Antibody variants against an archaeal DUF1801 domain-containing protein

The binder covers a largely helical surface of an archaeal DUF1801 domain-containing protein, where tyrosine and leucine side chains lie among glutamates and lysines, beside an acidic loop. All structures and binding changes described here are computational predictions, not experimental observations.

The target sequence is: MAHEKMLYLWSLLVEQVKENSPRLRVKRDEVGDFRLTRKDGRSFCNVVAFRSHVSVFVLPSAYLPDLIPATLLARKSGVVTFKFGDEDDPLLPMVGEMIGRCYAARDLY

The starting antibody Fv is: VH: QVQLVQSGAEVKKPGASVKVSCKASGYISTNDRIHWVRQAPGQGLEWMGYINPANDYTKYNEKFKGKATMTSDTSASTAYMELSSLRSDDTAVYYCARGNILLLRGMDYWGQGTTVTVSS VL: DIVMTQSPSTLSASVGDRVTITCKASQSVYKLVAWYQQKPGKAPKLLISDASSLYSGVPSRFSGSGSGTEFTLTISSLQPDDFATYFCQQGLLLIFTFGQGTKLEIK

The predicted pose of the binder on its target:
Amino acid sequence: MAHEKMLYLWSLLVEQVKENSPRLRVKRDEVGDFRLTRKDGRSFCNVVAFRSHVSVFVLPSAYLPDLIPATLLARKSGVVTFKFGDEDDPLLPMVGEMIGRCYAARDLY
Amino acid sequence: QVQLVQSGAEVKKPGASVKVSCKASGYISTNDRIHWVRQAPGQGLEWMGYINPANDYTKYNEKFKGKATMTSDTSASTAYMELSSLRSDDTAVYYCARGNILLLRGMDYWGQGTTVTVSS
Amino acid sequence: DIVMTQSPSTLSASVGDRVTITCKASQSVYKLVAWYQQKPGKAPKLLISDASSLYSGVPSRFSGSGSGTEFTLTISSLQPDDFATYFCQQGLLLIFTFGQGTKLEIK
């Protein structure tokens, strides 16, 4: 029940990530669990659905914190982690912006 | 006010390809997607995929991967859908439609449809 | 794939009738259902989104309800312009499927 709401939120976030990172290796692409690496195997971005939230893990953001849009700091929940609870969150497109920045700098971490 | 105007009807032989256009007038936001939906004669609606015209990202119904190719030309405000290796069962009306991806408001503006007929 | 099954396939009714069309999803789709009306030779028109949200310009005699696996479209007092085919549609994973359609005919 509540899980379907998180899967929809997950889908929206995965779309933002896919649109802004066109040439990365897909490590996992399962419903509720999407994982990208660089071609050398280093993590880039994971989008994982949980029961009451979706987490976006962005390894390059820990190494290159200036790439994080200031507004997304409100969703930061760990060193590499951004947490979302609502499909109506106006900050979802800012994930796409951050991923695009990280993608352009993908060889710098 | 958004309006979608599609290219005219096509008659093709099996094995050929066809490219249908969908020109948008009015505002299309970065959260809007252009969908392609087909309707075979006497049948229901079948979703083929969508394209984000802002960055050309595409998402396909698995059934149409390798069969359909969706593209866009932002400077012309036009989306395209190309079908390859046409067969008689590709005969259908093909619609383009706009939908908002972040809020499922449905597909609220539709083109008039393009009839593609594949016959020997 | 999530299958949307409409019932009935064909519905005969008279002007002024209250009609209900049902759509069942093969698994839960939250509230992510839209309803469309299509007349012969015309593109579909959006009626309802998010299960129950009436699209701008659609007459208030149309309403939608449901969540999870069962959804309904109701026309409270059927008008001559309402004889058409109706489709439901789900979009849970940004993969969209339509019901097979319900043809609403004059009795």

Numbering runs sequentially along each chain, not by an antibody scheme. Each step is made on the current lead, initially the starting Fv, and compared with it.

Step 1 combines heavy-chain Ile101Arg in CDR-H3 with light-chain Leu92Tyr in CDR-L3. The isoleucine rests on target Leu12 and makes a backbone hydrogen bond to target Tyr8, while the leucine lies against target Glu4 and Tyr8. The pair is predicted to be beneficial and becomes the current lead. The arginine forms a salt bridge with target Glu15, and the tyrosine keeps the leucine's contacts while hydrogen bonding to the target Glu4 backbone. Either polar interaction could explain the gain.

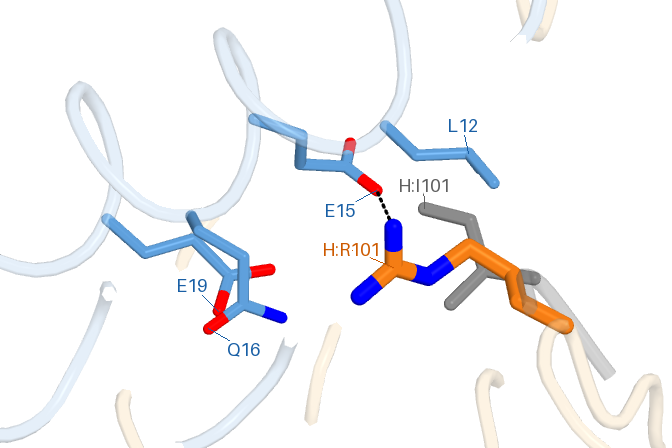
Heavy-chain Ile101Arg, with the old side chain gray, the new one orange, and target Leu12, Glu15, Gln16 and Glu19 blue. Each close-up shows one of several predicted models, with close polar atoms joined by dashes; the text follows the consensus of the predictions, so the two can differ.

Step 2 makes light-chain Leu94Trp in CDR-L3, where the leucine touches target Leu12 and Glu15. The variant is predicted to bind much more weakly. Tryptophan keeps both contacts and reaches target Ser11, but heavy-chain Tyr50 and Tyr57 lose their packing against target Glu15. The large ring probably disturbs its neighbors, at a cost that a new salt bridge from heavy-chain Lys59 to that glutamate does not repay.

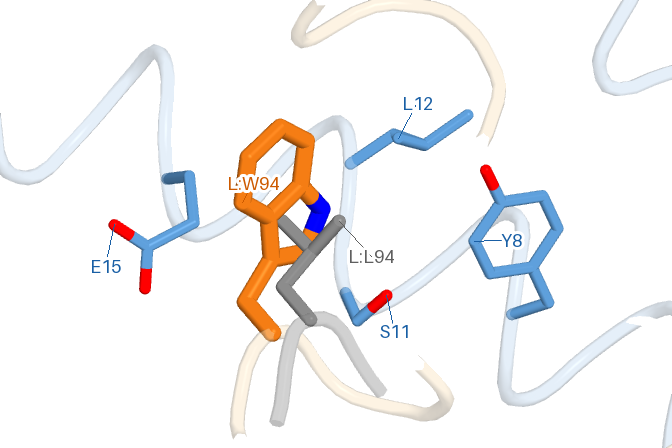
Light-chain Leu94Trp beside target Tyr8, Ser11, Leu12 and Glu15.

Step 3 pairs heavy-chain Tyr57Lys in CDR-H2 with heavy-chain Arg105Lys in CDR-H3. The tyrosine lies across target Glu15, Lys18 and Glu19, and the arginine forms a salt bridge with target Asp88. Together the changes are predicted to be strongly deleterious, and no reliable bound structure emerges. Lysine offers neither a flat ring nor arginine's broad hydrogen-bonding group, and either loss may matter.

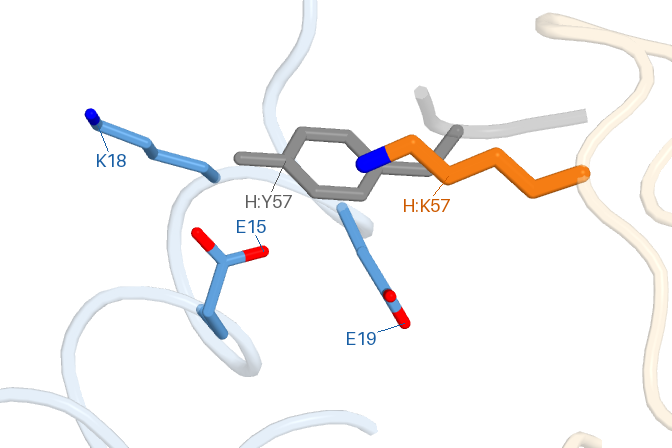
Heavy-chain Tyr57Lys with target Glu15, Lys18 and Glu19.

In step 4, light-chain Tyr30Asp replaces a CDR-L1 tyrosine that hydrogen bonds to target Lys5 and Glu87 and packs against both, as well as target Tyr8. This design is predicted to bind far more weakly, with its placement on the target uncertain. Aspartate probably leaves the ring's space unfilled while bringing negative charge near target Glu87.

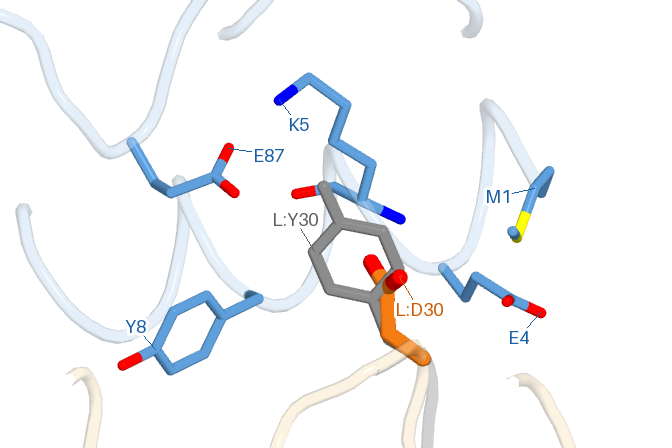
Light-chain Tyr30Asp, overlaid on the earlier design's pose, near target Glu4, Lys5, Tyr8 and Glu87.

Step 5 combines light-chain Tyr30Asp, removing the same ring, with heavy-chain Leu102Phe, at a CDR-H3 leucine that touches target Pro93. The combination is predicted to be strongly deleterious and gives no dependable complex. The aspartate alone is enough to produce such a result, so little can be concluded about the phenylalanine.

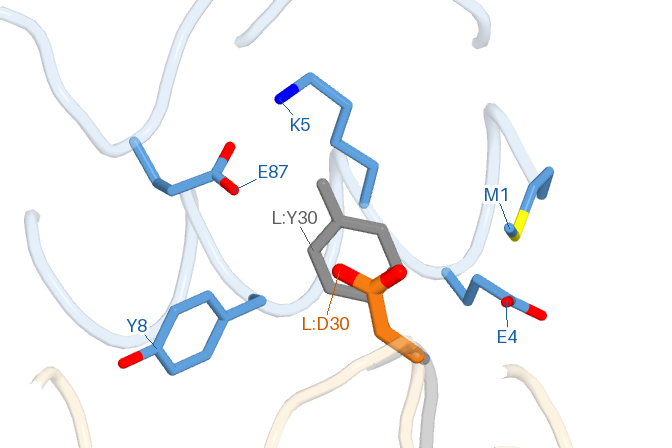
Light-chain Tyr30Asp in the double variant, superimposed on the earlier pose, with target Glu4, Lys5, Tyr8 and Glu87.

Step 6 makes light-chain Tyr30Trp, again at the tyrosine set among target Lys5, Tyr8 and Glu87. The change is predicted to be neutral, and the current lead keeps tyrosine. Tryptophan loses the hydrogen bonds but packs against the same residues and target Glu4. Set beside the aspartate result, this suggests that aromatic coverage matters more here than the hydroxyl.

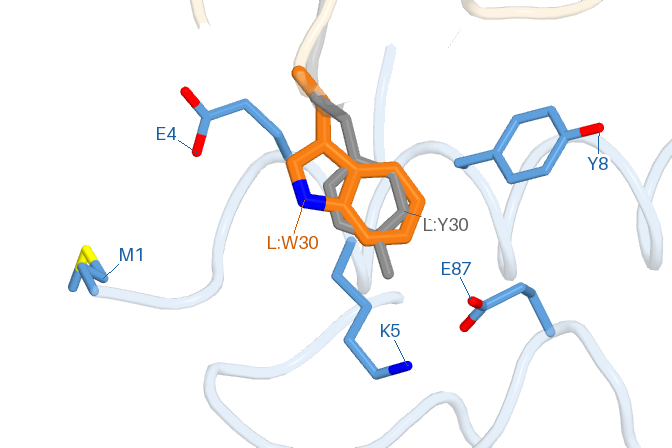
Light-chain Tyr30Trp among target Glu4, Lys5, Tyr8 and Glu87.

Step 7 joins heavy-chain Asn31Asp in CDR-H1 to light-chain Leu93Gly in CDR-L3. The asparagine only grazes target Pro93, whereas the leucine sits against target Leu7, Ser11 and Val31. The variant is predicted to bind much more weakly and cannot be placed with confidence. Glycine removes hydrophobic bulk and may loosen the loop, although an added acid facing this acidic surface could also contribute.

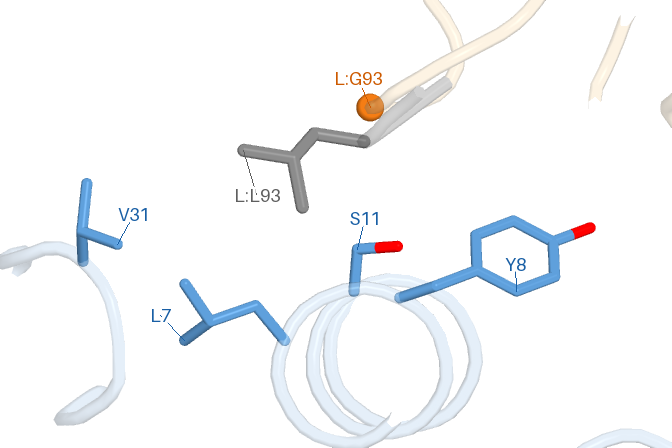
Light-chain Leu93Gly opposite target Leu7, Tyr8, Ser11 and Val31.

Step 8 is light-chain Leu32Glu, at a CDR-L1 leucine resting on target Tyr8. It is predicted to be strongly deleterious, leaving the binding geometry unresolved. The likely cost is pulling a carboxylate out of water to face an aromatic ring.

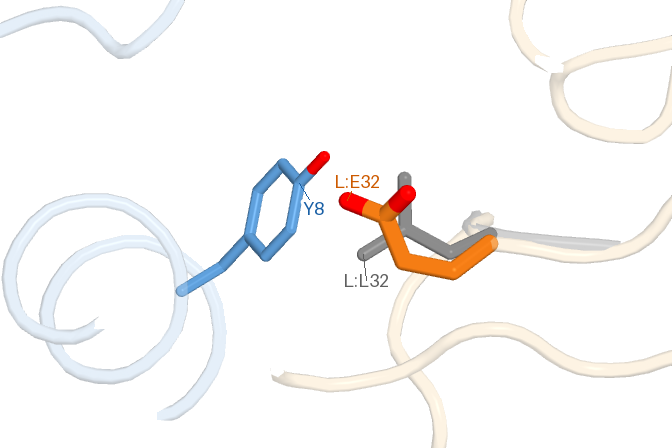
Light-chain Leu32Glu, laid onto the earlier design's pose, beside target Tyr8.

Step 9 introduces heavy-chain Asn55Lys in CDR-H2, where the asparagine hydrogen bonds to target Glu19. The variant is predicted to bind more tightly and becomes the current lead. Lysine lies along target Glu19 and hydrogen bonds to target Asn20. Its reach and positive charge plausibly suit this acidic end of the helix, even though heavy-chain Tyr57 loses its packing against target Glu15.

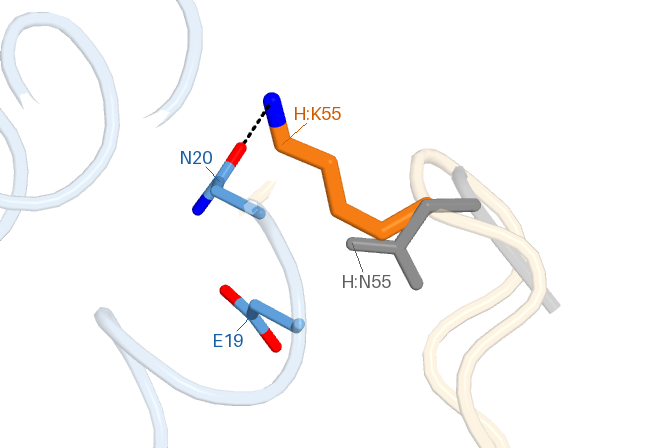
Heavy-chain Asn55Lys next to target Glu19 and Asn20.

Step 10 makes two light-chain changes, Leu32Phe and Leu93Arg. The first leucine contacts target Tyr8, and the second target Leu7, Ser11 and Val31. The pair is predicted to be strongly deleterious, with no trustworthy structure to inspect. Phenylalanine may crowd the target tyrosine, or arginine may be too polar for a mostly hydrophobic patch.

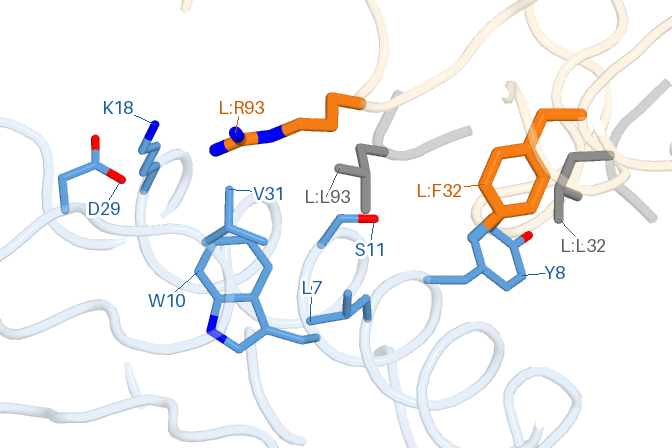
Light-chain Leu93Arg and Leu32Phe with target residues including Leu7, Tyr8, Ser11 and Val31.

Step 11 combines heavy-chain Lys55Asn with light-chain Leu93Phe. The lysine engages target Glu19 and Asn20, and the leucine covers target Leu7, Ser11 and Val31. This design is predicted to bind more weakly. Asparagine bonds to the target Glu19 backbone and no longer reaches Asn20. Phenylalanine adds target Trp10 to the leucine's contacts, but light-chain packing against target Glu4 diminishes and heavy-chain Arg33 loses its salt bridge to target Glu15. Undoing step 9 could account for the decline, so the ring's own effect is unclear.

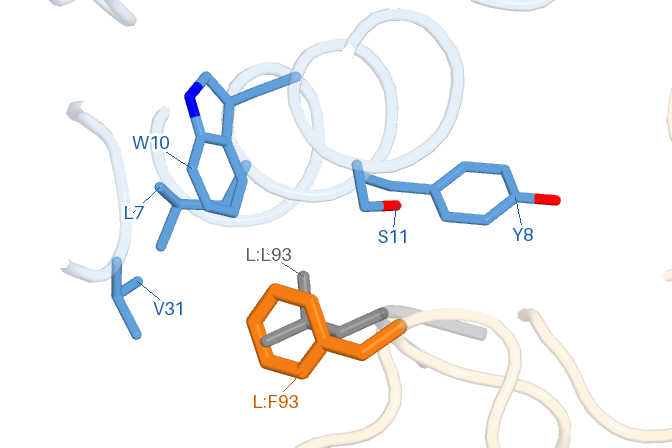
Light-chain Leu93Phe against target Leu7, Tyr8, Trp10, Ser11 and Val31.

Step 12 brings together heavy-chain Tyr57Trp, at the ring lying on target Lys18 and Glu19, and light-chain Leu32Met, at the leucine on target Tyr8. The result is predicted to be strongly deleterious. Both changes preserve general chemical character, so shape may be the problem, but without a credible complex the cause stays open.

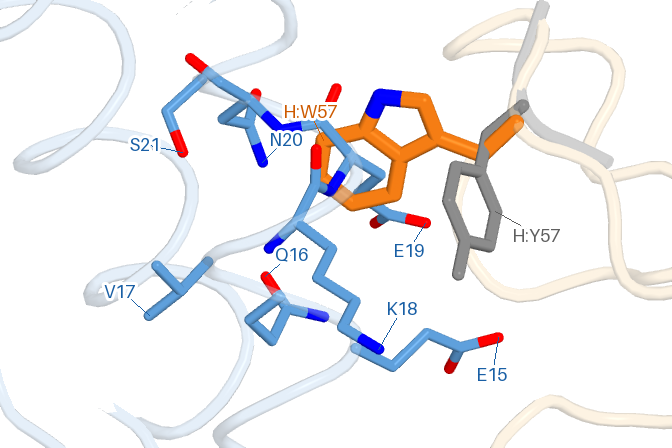
Heavy-chain Tyr57Trp, overlaid on the earlier pose, along target Glu15 through Ser21.

Step 13 makes heavy-chain Tyr57Arg and Arg101Tyr. The original tyrosine contacts target Lys18 and Glu19. The original arginine, in the current lead, pairs with target Glu15, touches target Leu12 and Gln16, and hydrogen bonds to that leucine's backbone. The variant is predicted to bind far more weakly, and its orientation is uncertain. Losing the ring at one site or having to accommodate it at the other could be responsible.

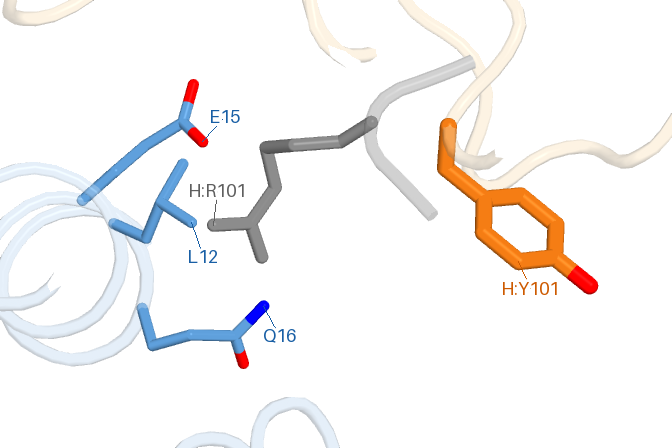
Heavy-chain Arg101Tyr, superimposed on the earlier pose, with target Leu12, Glu15 and Gln16.

Step 14 pairs heavy-chain Arg101Pro with light-chain Leu32Ile, replacing the arginine on target Leu12, Glu15 and Gln16 and the leucine on target Tyr8. The pair is predicted to be beneficial, and both changes enter the current lead. Proline touches only target Leu12, and isoleucine stays on target Tyr8. Heavy-chain Asn31 gains a hydrogen bond to target Gln16, and heavy-chain Tyr57 now packs against and bonds to target Glu15, while light-chain Leu93 loses target Val31. Proline may stiffen CDR-H3 and let its neighbors approach, though isoleucine's contribution cannot be separated.

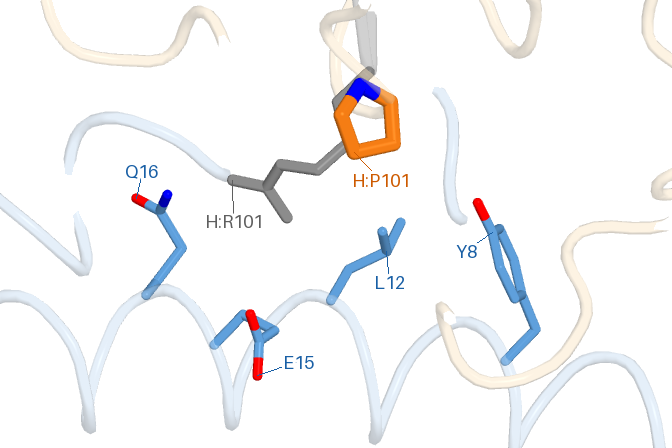
Heavy-chain Arg101Pro near target Tyr8, Leu12, Glu15 and Gln16.

Step 15 combines heavy-chain Leu102Phe with light-chain Gly91Ser in CDR-L3. The leucine now contacts target Leu12, Gln16, Leu92 and Pro93, and the glycine just brushes target Tyr8. The changes are predicted to be neutral and are not carried forward. Phenylalanine keeps all those contacts except target Leu12, and serine remains marginal, so the interface seems to gain little.

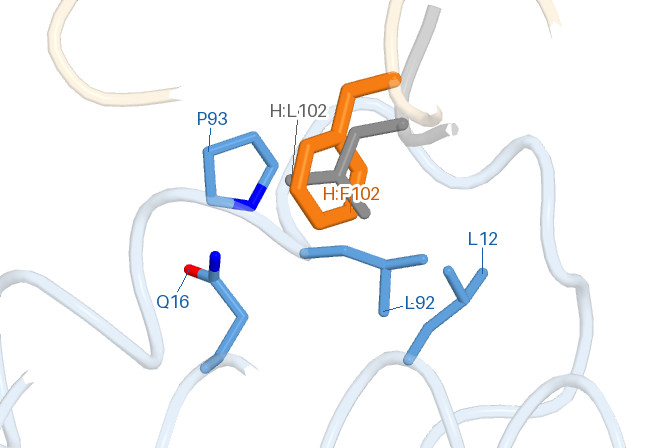
Heavy-chain Leu102Phe with target Leu12, Gln16, Leu92 and Pro93.

In step 16, heavy-chain Arg33Gln replaces a CDR-H1 arginine that forms salt bridges with target Glu15 and Glu19. The variant is predicted to bind about as tightly, and the current lead stands. Glutamine makes no lasting contact with the target. The bridges may add little net benefit because other heavy-chain residues already engage both glutamates.

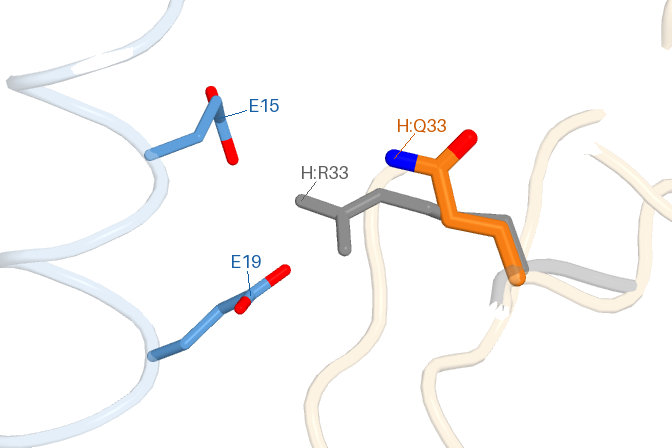
Heavy-chain Arg33Gln facing target Glu15 and Glu19.

Step 17 makes heavy-chain Lys55Tyr, at the lysine that lies along target Glu19 and bonds to target Asn20. The change is predicted to be strongly deleterious. Tyrosine touches both residues without the hydrogen bond, and light-chain Tyr30 loses its bond to target Lys5. Ring packing appears a poor substitute for a flexible, positively charged donor here.

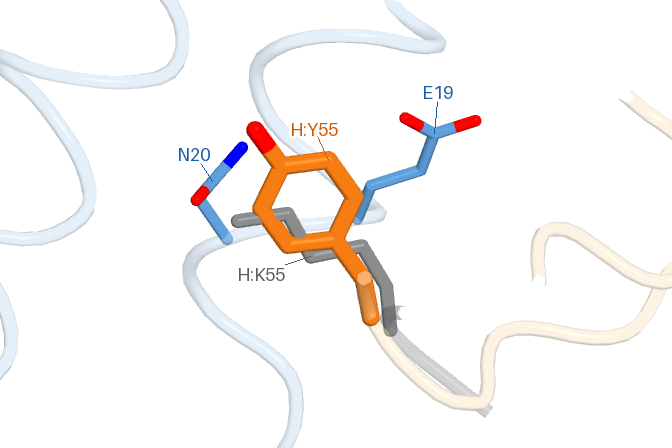
Heavy-chain Lys55Tyr beside target Glu19 and Asn20.

The best design overall comes from step 14 and is predicted to bind far more tightly than the start, with a confidently modelled interface. Relative to the start, it carries heavy-chain Asn55Lys and Ile101Pro and light-chain Leu32Ile and Leu92Tyr.

Its sequence is: VH: QVQLVQSGAEVKKPGASVKVSCKASGYISTNDRIHWVRQAPGQGLEWMGYINPAKDYTKYNEKFKGKATMTSDTSASTAYMELSSLRSDDTAVYYCARGNPLLLRGMDYWGQGTTVTVSS VL: DIVMTQSPSTLSASVGDRVTITCKASQSVYKIVAWYQQKPGKAPKLLISDASSLYSGVPSRFSGSGSGTEFTLTISSLQPDDFATYFCQQGYLLIFTFGQGTKLEIK

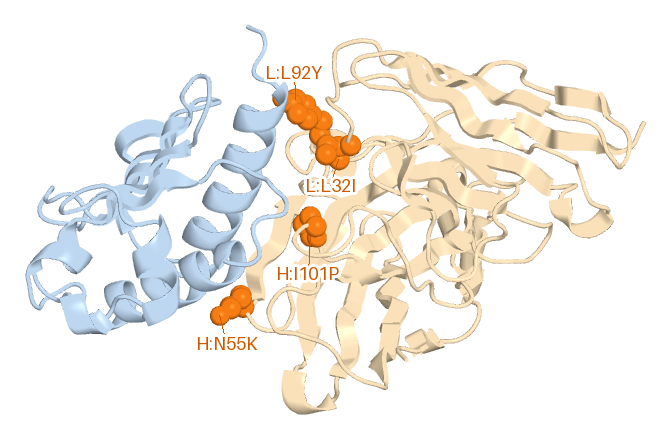
The final complex, with the target pale blue, the binder pale orange, and side chains that differ from the start as orange spheres.

Around target Glu4, Leu7, Tyr8 and Leu12, the predictions favor closely fitted, uncharged side chains: an aromatic ring at light-chain 30, a branched aliphatic residue at light-chain 32, and leucines at light-chain 93 and 94. Light-chain Tyr92, light-chain Ile32 and heavy-chain Pro101 all belong to favored designs, but each is assessed only as part of a pair.

Around target Glu15, Glu19 and Asn20, they favor lysine at heavy-chain 55 and keeping tyrosine at heavy-chain 57, with heavy-chain Arg105 meeting the acidic loop, although the last two are only ever replaced alongside another change. Heavy-chain 33 accepts glutamine and heavy-chain 102 appears to accept phenylalanine, so not every salt bridge or contact needs preserving. The clearest things the predictions advise against are acids at light-chain 30 and 32, tryptophan's bulk at light-chain 94, and tyrosine at heavy-chain 55.